Mutating a nanobody against an ArsR family regulator from Ignatzschineria

Target, an ArsR family transcriptional regulator (possibly one domain of it): MSILQEVTNEDQRFLMLLSLVHMSFEGNDSMIKDALYAYGHRISSSDIKEHLLWLEGMGLVELSKVGPYTKAKLTQKGQDVAEGRERVNGVRRPRAGEL

Starting nanobody (VHH, 118 residues): QVKLEESGGGLVQAGGSLRLSCAASGSISSLYRMGWFRQAPGKEREFVADIFWRSGSIYYADSVKGRFTIYRDNYKNTVYLQMNSLKPEDTAVYYCNAFDGGDFRSYWGQGTQVTVSS

This is the structural model for those sequences.
């Protein structure tokens, strides 16, 4: 995996957490995909799902199935990471003005 | 229910190697992901490596890249972690994790101790 792909993955994971903060701490994979488009990331549904599973494994989100959608809910740890109070390898830090 | 059973832990000198195994059994319908996490005393559990079952995508924590290799047995619900060039910092309980798509939840093993002496 290239350094650029690692940076891209970290950015996408952070933006997914930030998007969930803006969605009142929960949302589905379709809504998250749309939010990432707004940040300039054209990301596949498969990549969204793999990131969600990665974030779940790190304890940053809880996942459930709602019809055809994967719903993600921020955990307390996930909210702290998204808002810069905690740091996790594999997720980039918030930049000034993003919160 | 899915049951995870880890093996392969032990005591090894720095620079040595170990191979961990994790076998998933029980009411498995469709695995999405299996992987390894570790927890040293007094620290939070941290990601080590995982493999996504359908895509084959593999991810590693930065601290283990180039030293650890995760792989799967295509005919069994089993994942392995080959750990080379072990350091005292790798000392931890290693936990297997799996996400099963049938009941849409994560499962954890009971852990296997890895101790790396200097």

The site centered on a target helix carrying Glu50, Leu53, Trp54, Glu56, Gly57 and Met58, met by the nanobody's three CDRs and its framework residues Phe37 and Phe47. CDR3 also reached the target strands at Leu63, Ser64, Lys65 and Thr70, while target Met1, Glu6 and Lys77 made further contacts. Numbering is sequential along each chain rather than by an antibody scheme. Every structure and effect on binding here was computed, not measured.

The first design carried p.Phe104Asn in CDR3, where the phenylalanine had rested on target Leu63, Ser64, Lys65 and Thr70. Predicted recognition of the target was poorer than in the starting nanobody, which remained the current lead. The variant had no reliable pose, so its contacts are unknown. A small polar amide probably could not cover the strands as a broad ring did.

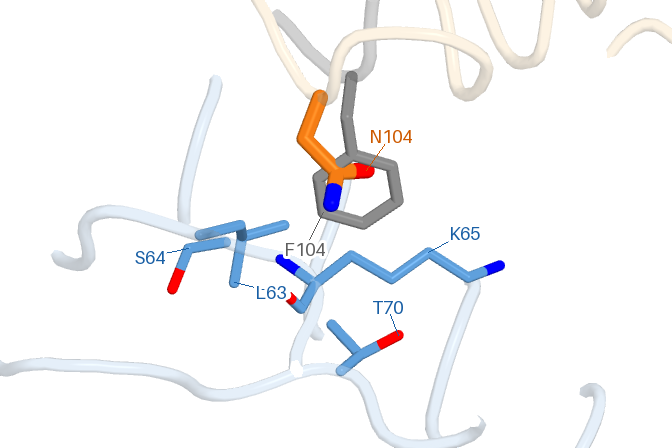
The p.Phe104Asn variant is laid onto the earlier pose by target Leu63, Ser64, Lys65 and Thr70, with the old side chain gray, the new one orange and target residues blue. Dashes in these pictures mark polar contacts in a single prediction; some don't hold up in repeat predictions, and the text doesn't count them.

In CDR1, p.Arg33Ala replaced an arginine that hydrogen-bonded to the backbone of target Leu53 and formed a salt bridge with Glu56. The mutation was predicted to leave the nanobody less able to bind, and was dropped. No dependable binding mode emerged. Alanine has neither length nor charge, and this spot beside the acidic helix may need one or both.

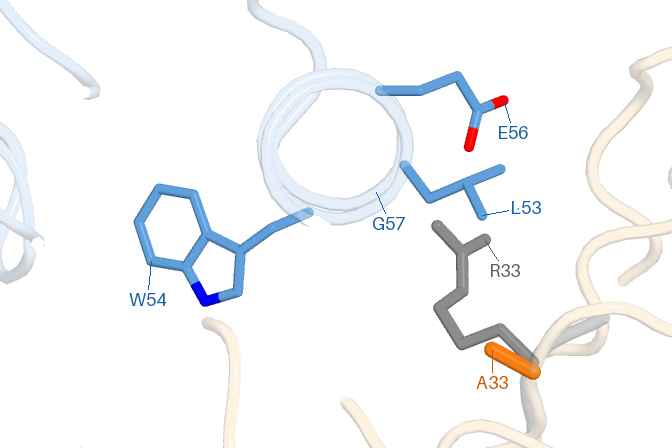
The p.Arg33Ala variant is laid onto the earlier pose near target Leu53, Trp54, Glu56 and Gly57.

The mutation p.Arg33Lys changed the same arginine, with its bonds to Leu53 and Glu56. The computed outcome was strongly positive for binding, and this design became the current lead. Lys33 lay against Leu53 and made neither of the old polar contacts, so these were evidently dispensable. A slimmer, flexible chain may fit better while keeping positive charge near the helix, though the contacts alone do not explain so large a gain.

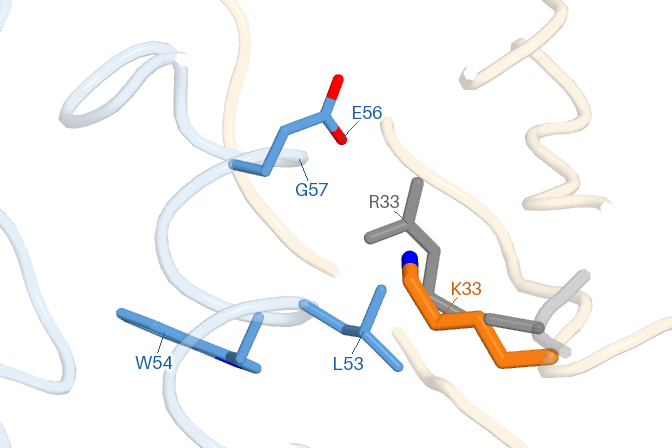
The p.Arg33Lys mutation is shown with target Leu53, Trp54, Glu56 and Gly57.

With Lys33 carried forward, p.Phe104Leu replaced the ring lying across target Leu63 to Lys65 and Thr70. Its predicted effect on binding was very unfavorable, and the complex could not be modelled with confidence. Leucine is hydrophobic but smaller and branched, which suggests that a greasy side chain alone was not enough here.

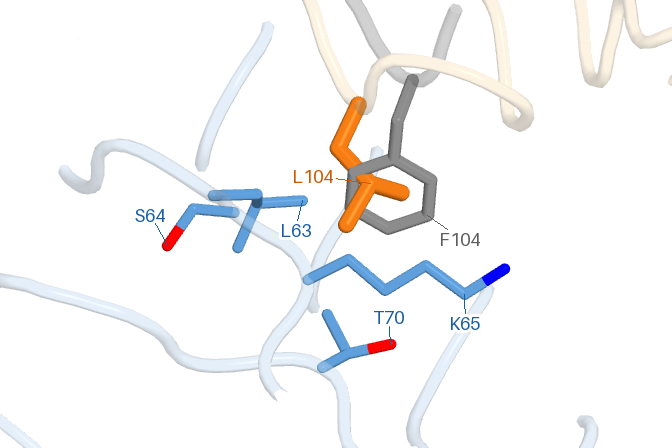
The p.Phe104Leu mutation is shown with target Leu63, Ser64, Lys65 and Thr70.

Nearby in CDR3, p.Ser106Gln altered a serine that, in the current lead, hydrogen-bonded to target Glu56. It was expected to lower affinity sharply, and the pose was uncertain. Glutamine can also donate hydrogen bonds, but its donor sits farther from the backbone and may have overshot the carboxylate.

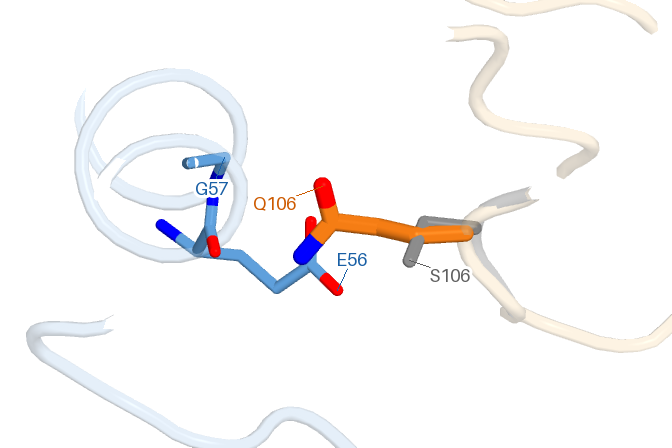
The p.Ser106Gln variant is laid onto the earlier pose beside target Glu56 and Gly57.

With p.Ser106Pro, the same partner of Glu56 became a proline. Modelled recognition was much poorer than in the current lead, with no trustworthy placement on the target. Proline has no hydrogen-bond donor and restricts the backbone, so it could have both removed the bond and bent the loop.

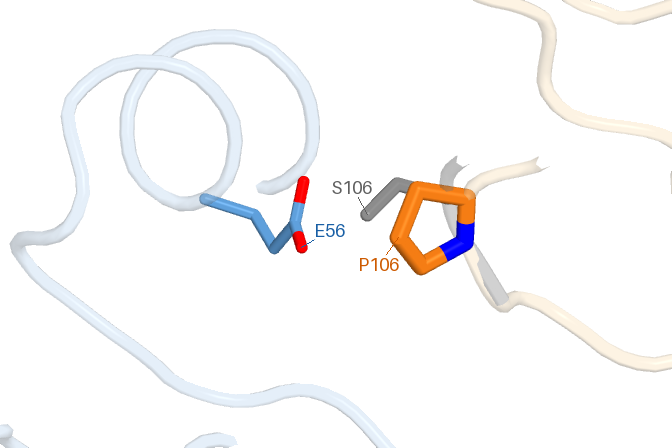
The p.Ser106Pro mutation is shown with target Glu56.

In CDR2, p.Phe52Tyr added a hydroxyl to a ring that sat against target Glu50 and Leu53. The variant was predicted to be far less able to bind, and its position on the target was unresolved. The extra oxygen may have lacked room, or been buried without a suitable partner.

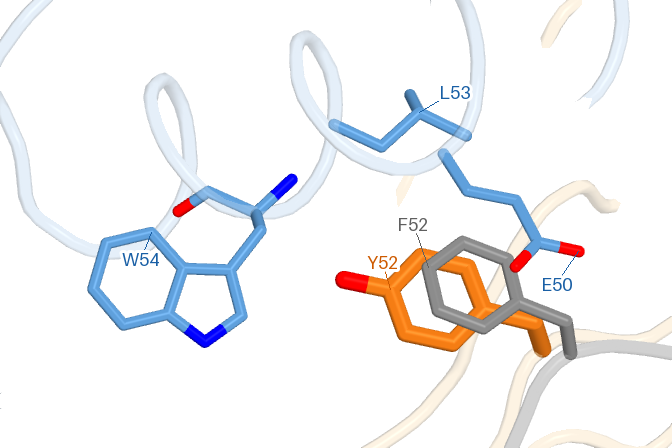
The p.Phe52Tyr mutation is shown with target Glu50, Leu53 and Trp54.

The mutation p.Ser106Tyr put an aromatic side chain in place of the serine bonded to target Glu56. Against the current lead, the computed result was strongly negative, without a credible pose. Tyrosine keeps a hydroxyl but holds it at the end of a bulky ring, probably too far out to make the same bond.

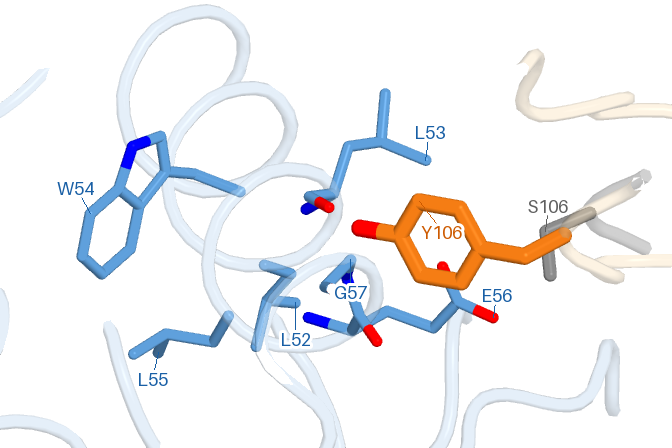
The p.Ser106Tyr variant is laid onto the earlier pose along target Leu52 to Gly57.

Elsewhere in CDR3, p.Phe99Ser removed a ring that touched target Leu53 and Glu56. The predicted effect on binding was heavily unfavorable, and no clear docking arrangement was found. Serine would likely leave a gap where the ring had covered the leucine.

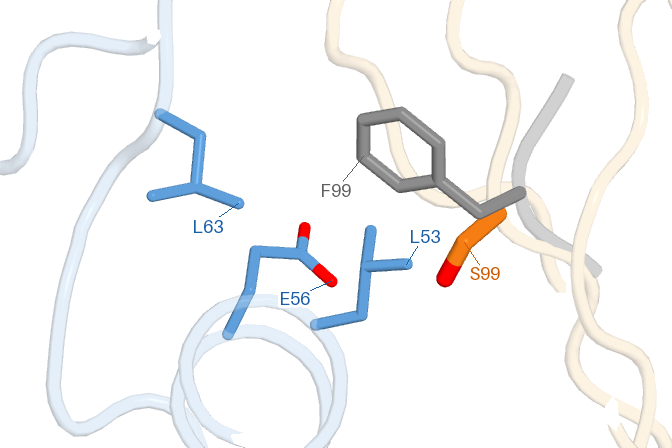
The p.Phe99Ser variant is laid onto the earlier pose near target Leu53, Glu56 and Leu63.

Back in CDR2, p.Tyr59Ile replaced a tyrosine that leaned on target Met1 and hydrogen-bonded to Glu50. It was expected to reduce affinity greatly, and the model gave no firm pose. A short, branched side chain with no polar tip may be a poor match for this partly charged surface.

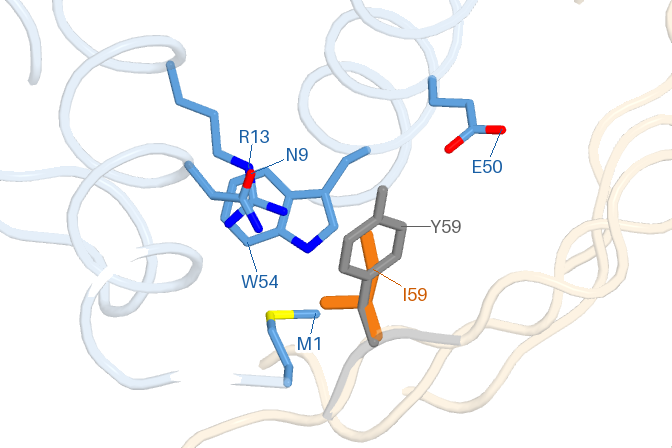
The p.Tyr59Ile variant is laid onto the earlier pose among target Met1, Asn9, Arg13, Glu50 and Trp54.

Also in CDR2, p.Asp50Leu changed an aspartate that only grazed target Trp54. Predicted recognition was poorer than in the current lead, so the aspartate stayed. Leu50 did pack against Trp54, and nanobody Lys33 gained a hydrogen bond to the Leu53 backbone and a salt bridge with Glu56, while nanobody Ser57 lost its hydrogen bond to target Glu50. These contacts do not readily explain the decline, and they show that added contacts need not mean a better design.

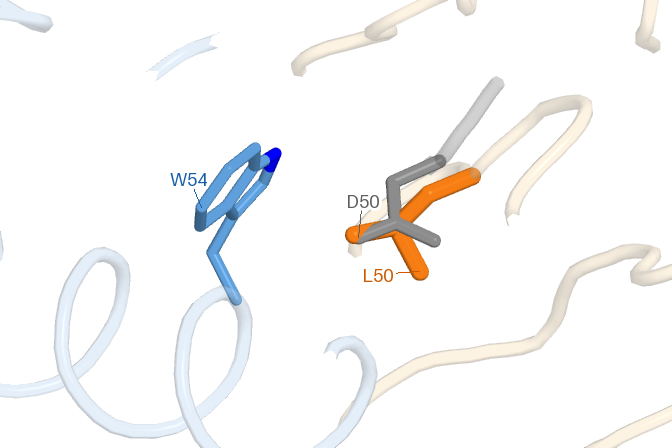
The p.Asp50Leu mutation is shown with target Trp54.

The mutation p.Phe99Tyr added a hydroxyl to the ring on target Leu53 and Glu56. In the prediction it left the nanobody much less able to bind, with no settled binding mode. Since the ring was retained, the likely problem was extra length or polarity in a snug spot.

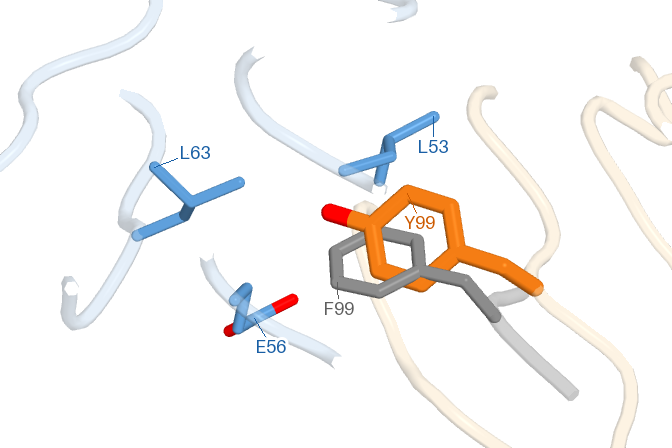
The p.Phe99Tyr mutation is shown with target Leu53, Glu56 and Leu63.

With p.Phe99Ile, that contact with Leu53 and Glu56 was handed to an aliphatic residue. The computed outcome was again strongly negative, and the pose unreliable. Taken with serine and tyrosine, this suggests that the position needed both the flat shape and the nonpolar character of phenylalanine.

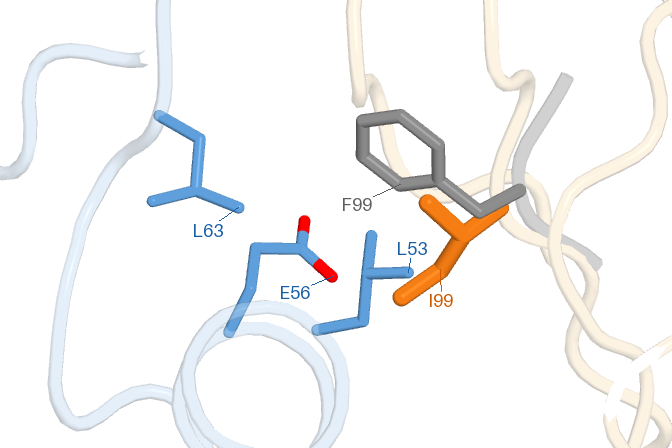
The p.Phe99Ile variant is laid onto the earlier pose near target Leu53, Glu56 and Leu63.

The mutation p.Phe104Met put a flexible chain in place of the ring on target Leu63, Ser64, Lys65 and Thr70. Its modelled effect on binding was very unfavorable, and the nanobody could not be placed with any certainty. Like asparagine and leucine, methionine lacks a rigid aromatic face, which may be what these strands require.

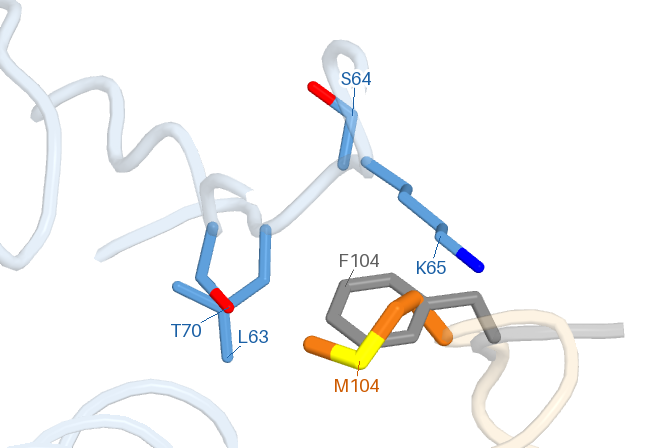
The p.Phe104Met mutation is shown with target Leu63, Ser64, Lys65 and Thr70.

With p.Ser106Gly, the side chain bonded to target Glu56 was removed altogether. This was expected to lower affinity steeply, and no convincing pose resulted. Glycine cannot crowd anything, so bulk alone would not explain the results at this position. A short, well-placed hydroxyl probably mattered, although glycine may also have loosened the loop.

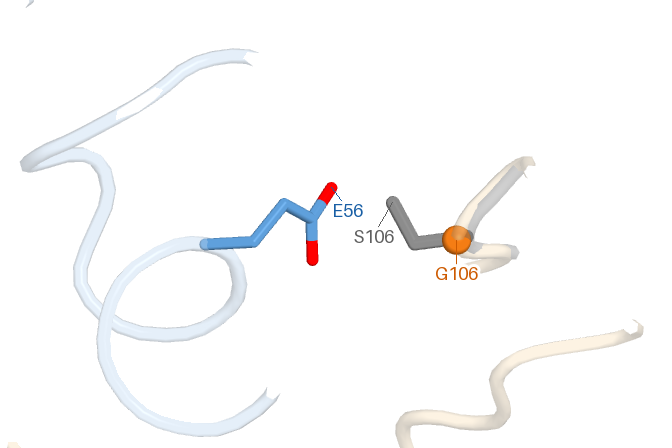
The p.Ser106Gly variant is laid onto the earlier pose beside target Glu56.

The mutation p.Tyr59Glu put an acid in place of the tyrosine that contacted target Met1 and Glu50. Predicted recognition was greatly improved, and this design became the current lead. Glu59 still packed on Met1 and traded the bond to Glu50 for a salt bridge with target Arg13. Nanobody Phe99 also gained contact with Leu63, while Ser57 lost its bond to Glu50. Pairing with the arginine, which isoleucine could not do, is the likeliest reason for the gain.

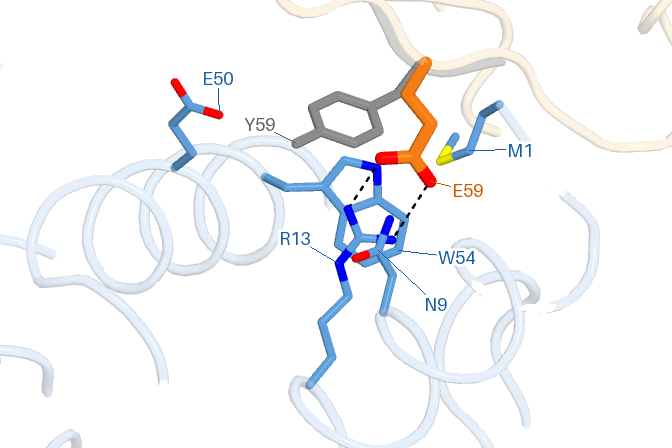
The p.Tyr59Glu mutation is shown with target Met1, Asn9, Arg13, Glu50 and Trp54.

The best design overall combined p.Arg33Lys and p.Tyr59Glu. It had a confidently modelled interface and was predicted to bind far better than the starting nanobody.

Its sequence was: QVKLEESGGGLVQAGGSLRLSCAASGSISSLYKMGWFRQAPGKEREFVADIFWRSGSIEYADSVKGRFTIYRDNYKNTVYLQMNSLKPEDTAVYYCNAFDGGDFRSYWGQGTQVTVSS

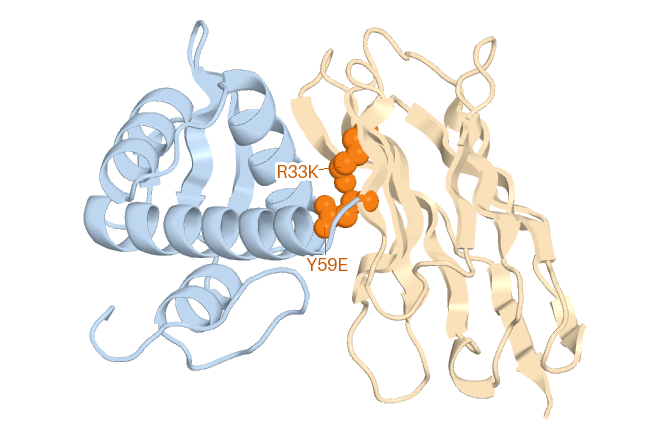
The whole final complex is shown with the target pale blue, the nanobody pale orange and the side chains that differ from the start as orange spheres.

For this target, the predictions favor phenylalanine at three nanobody positions: 52 against target Glu50 and Leu53, 99 against Leu53, Glu56 and Leu63, and 104 across Leu63 to Lys65 and Thr70. They also favor lysine at 33 beside Leu53, a small serine at 106 bonding to Glu56, and glutamate at 59 pairing with Arg13. The modelled interface further used nanobody Tyr32 on Leu53, Phe37 and Phe47 on the Trp54 to Met58 stretch, Ser55 bonded to Glu50, and salt bridges from nanobody Glu44 and Lys65 to target Lys77 and Glu6, though none of these was varied.

The predictions argue against tyrosine at nanobody positions 52 and 99, non-aromatic residues at 99 and 104, and larger side chains, proline or glycine at 106. They likewise disfavor alanine at 33, leucine at 50 and isoleucine at 59.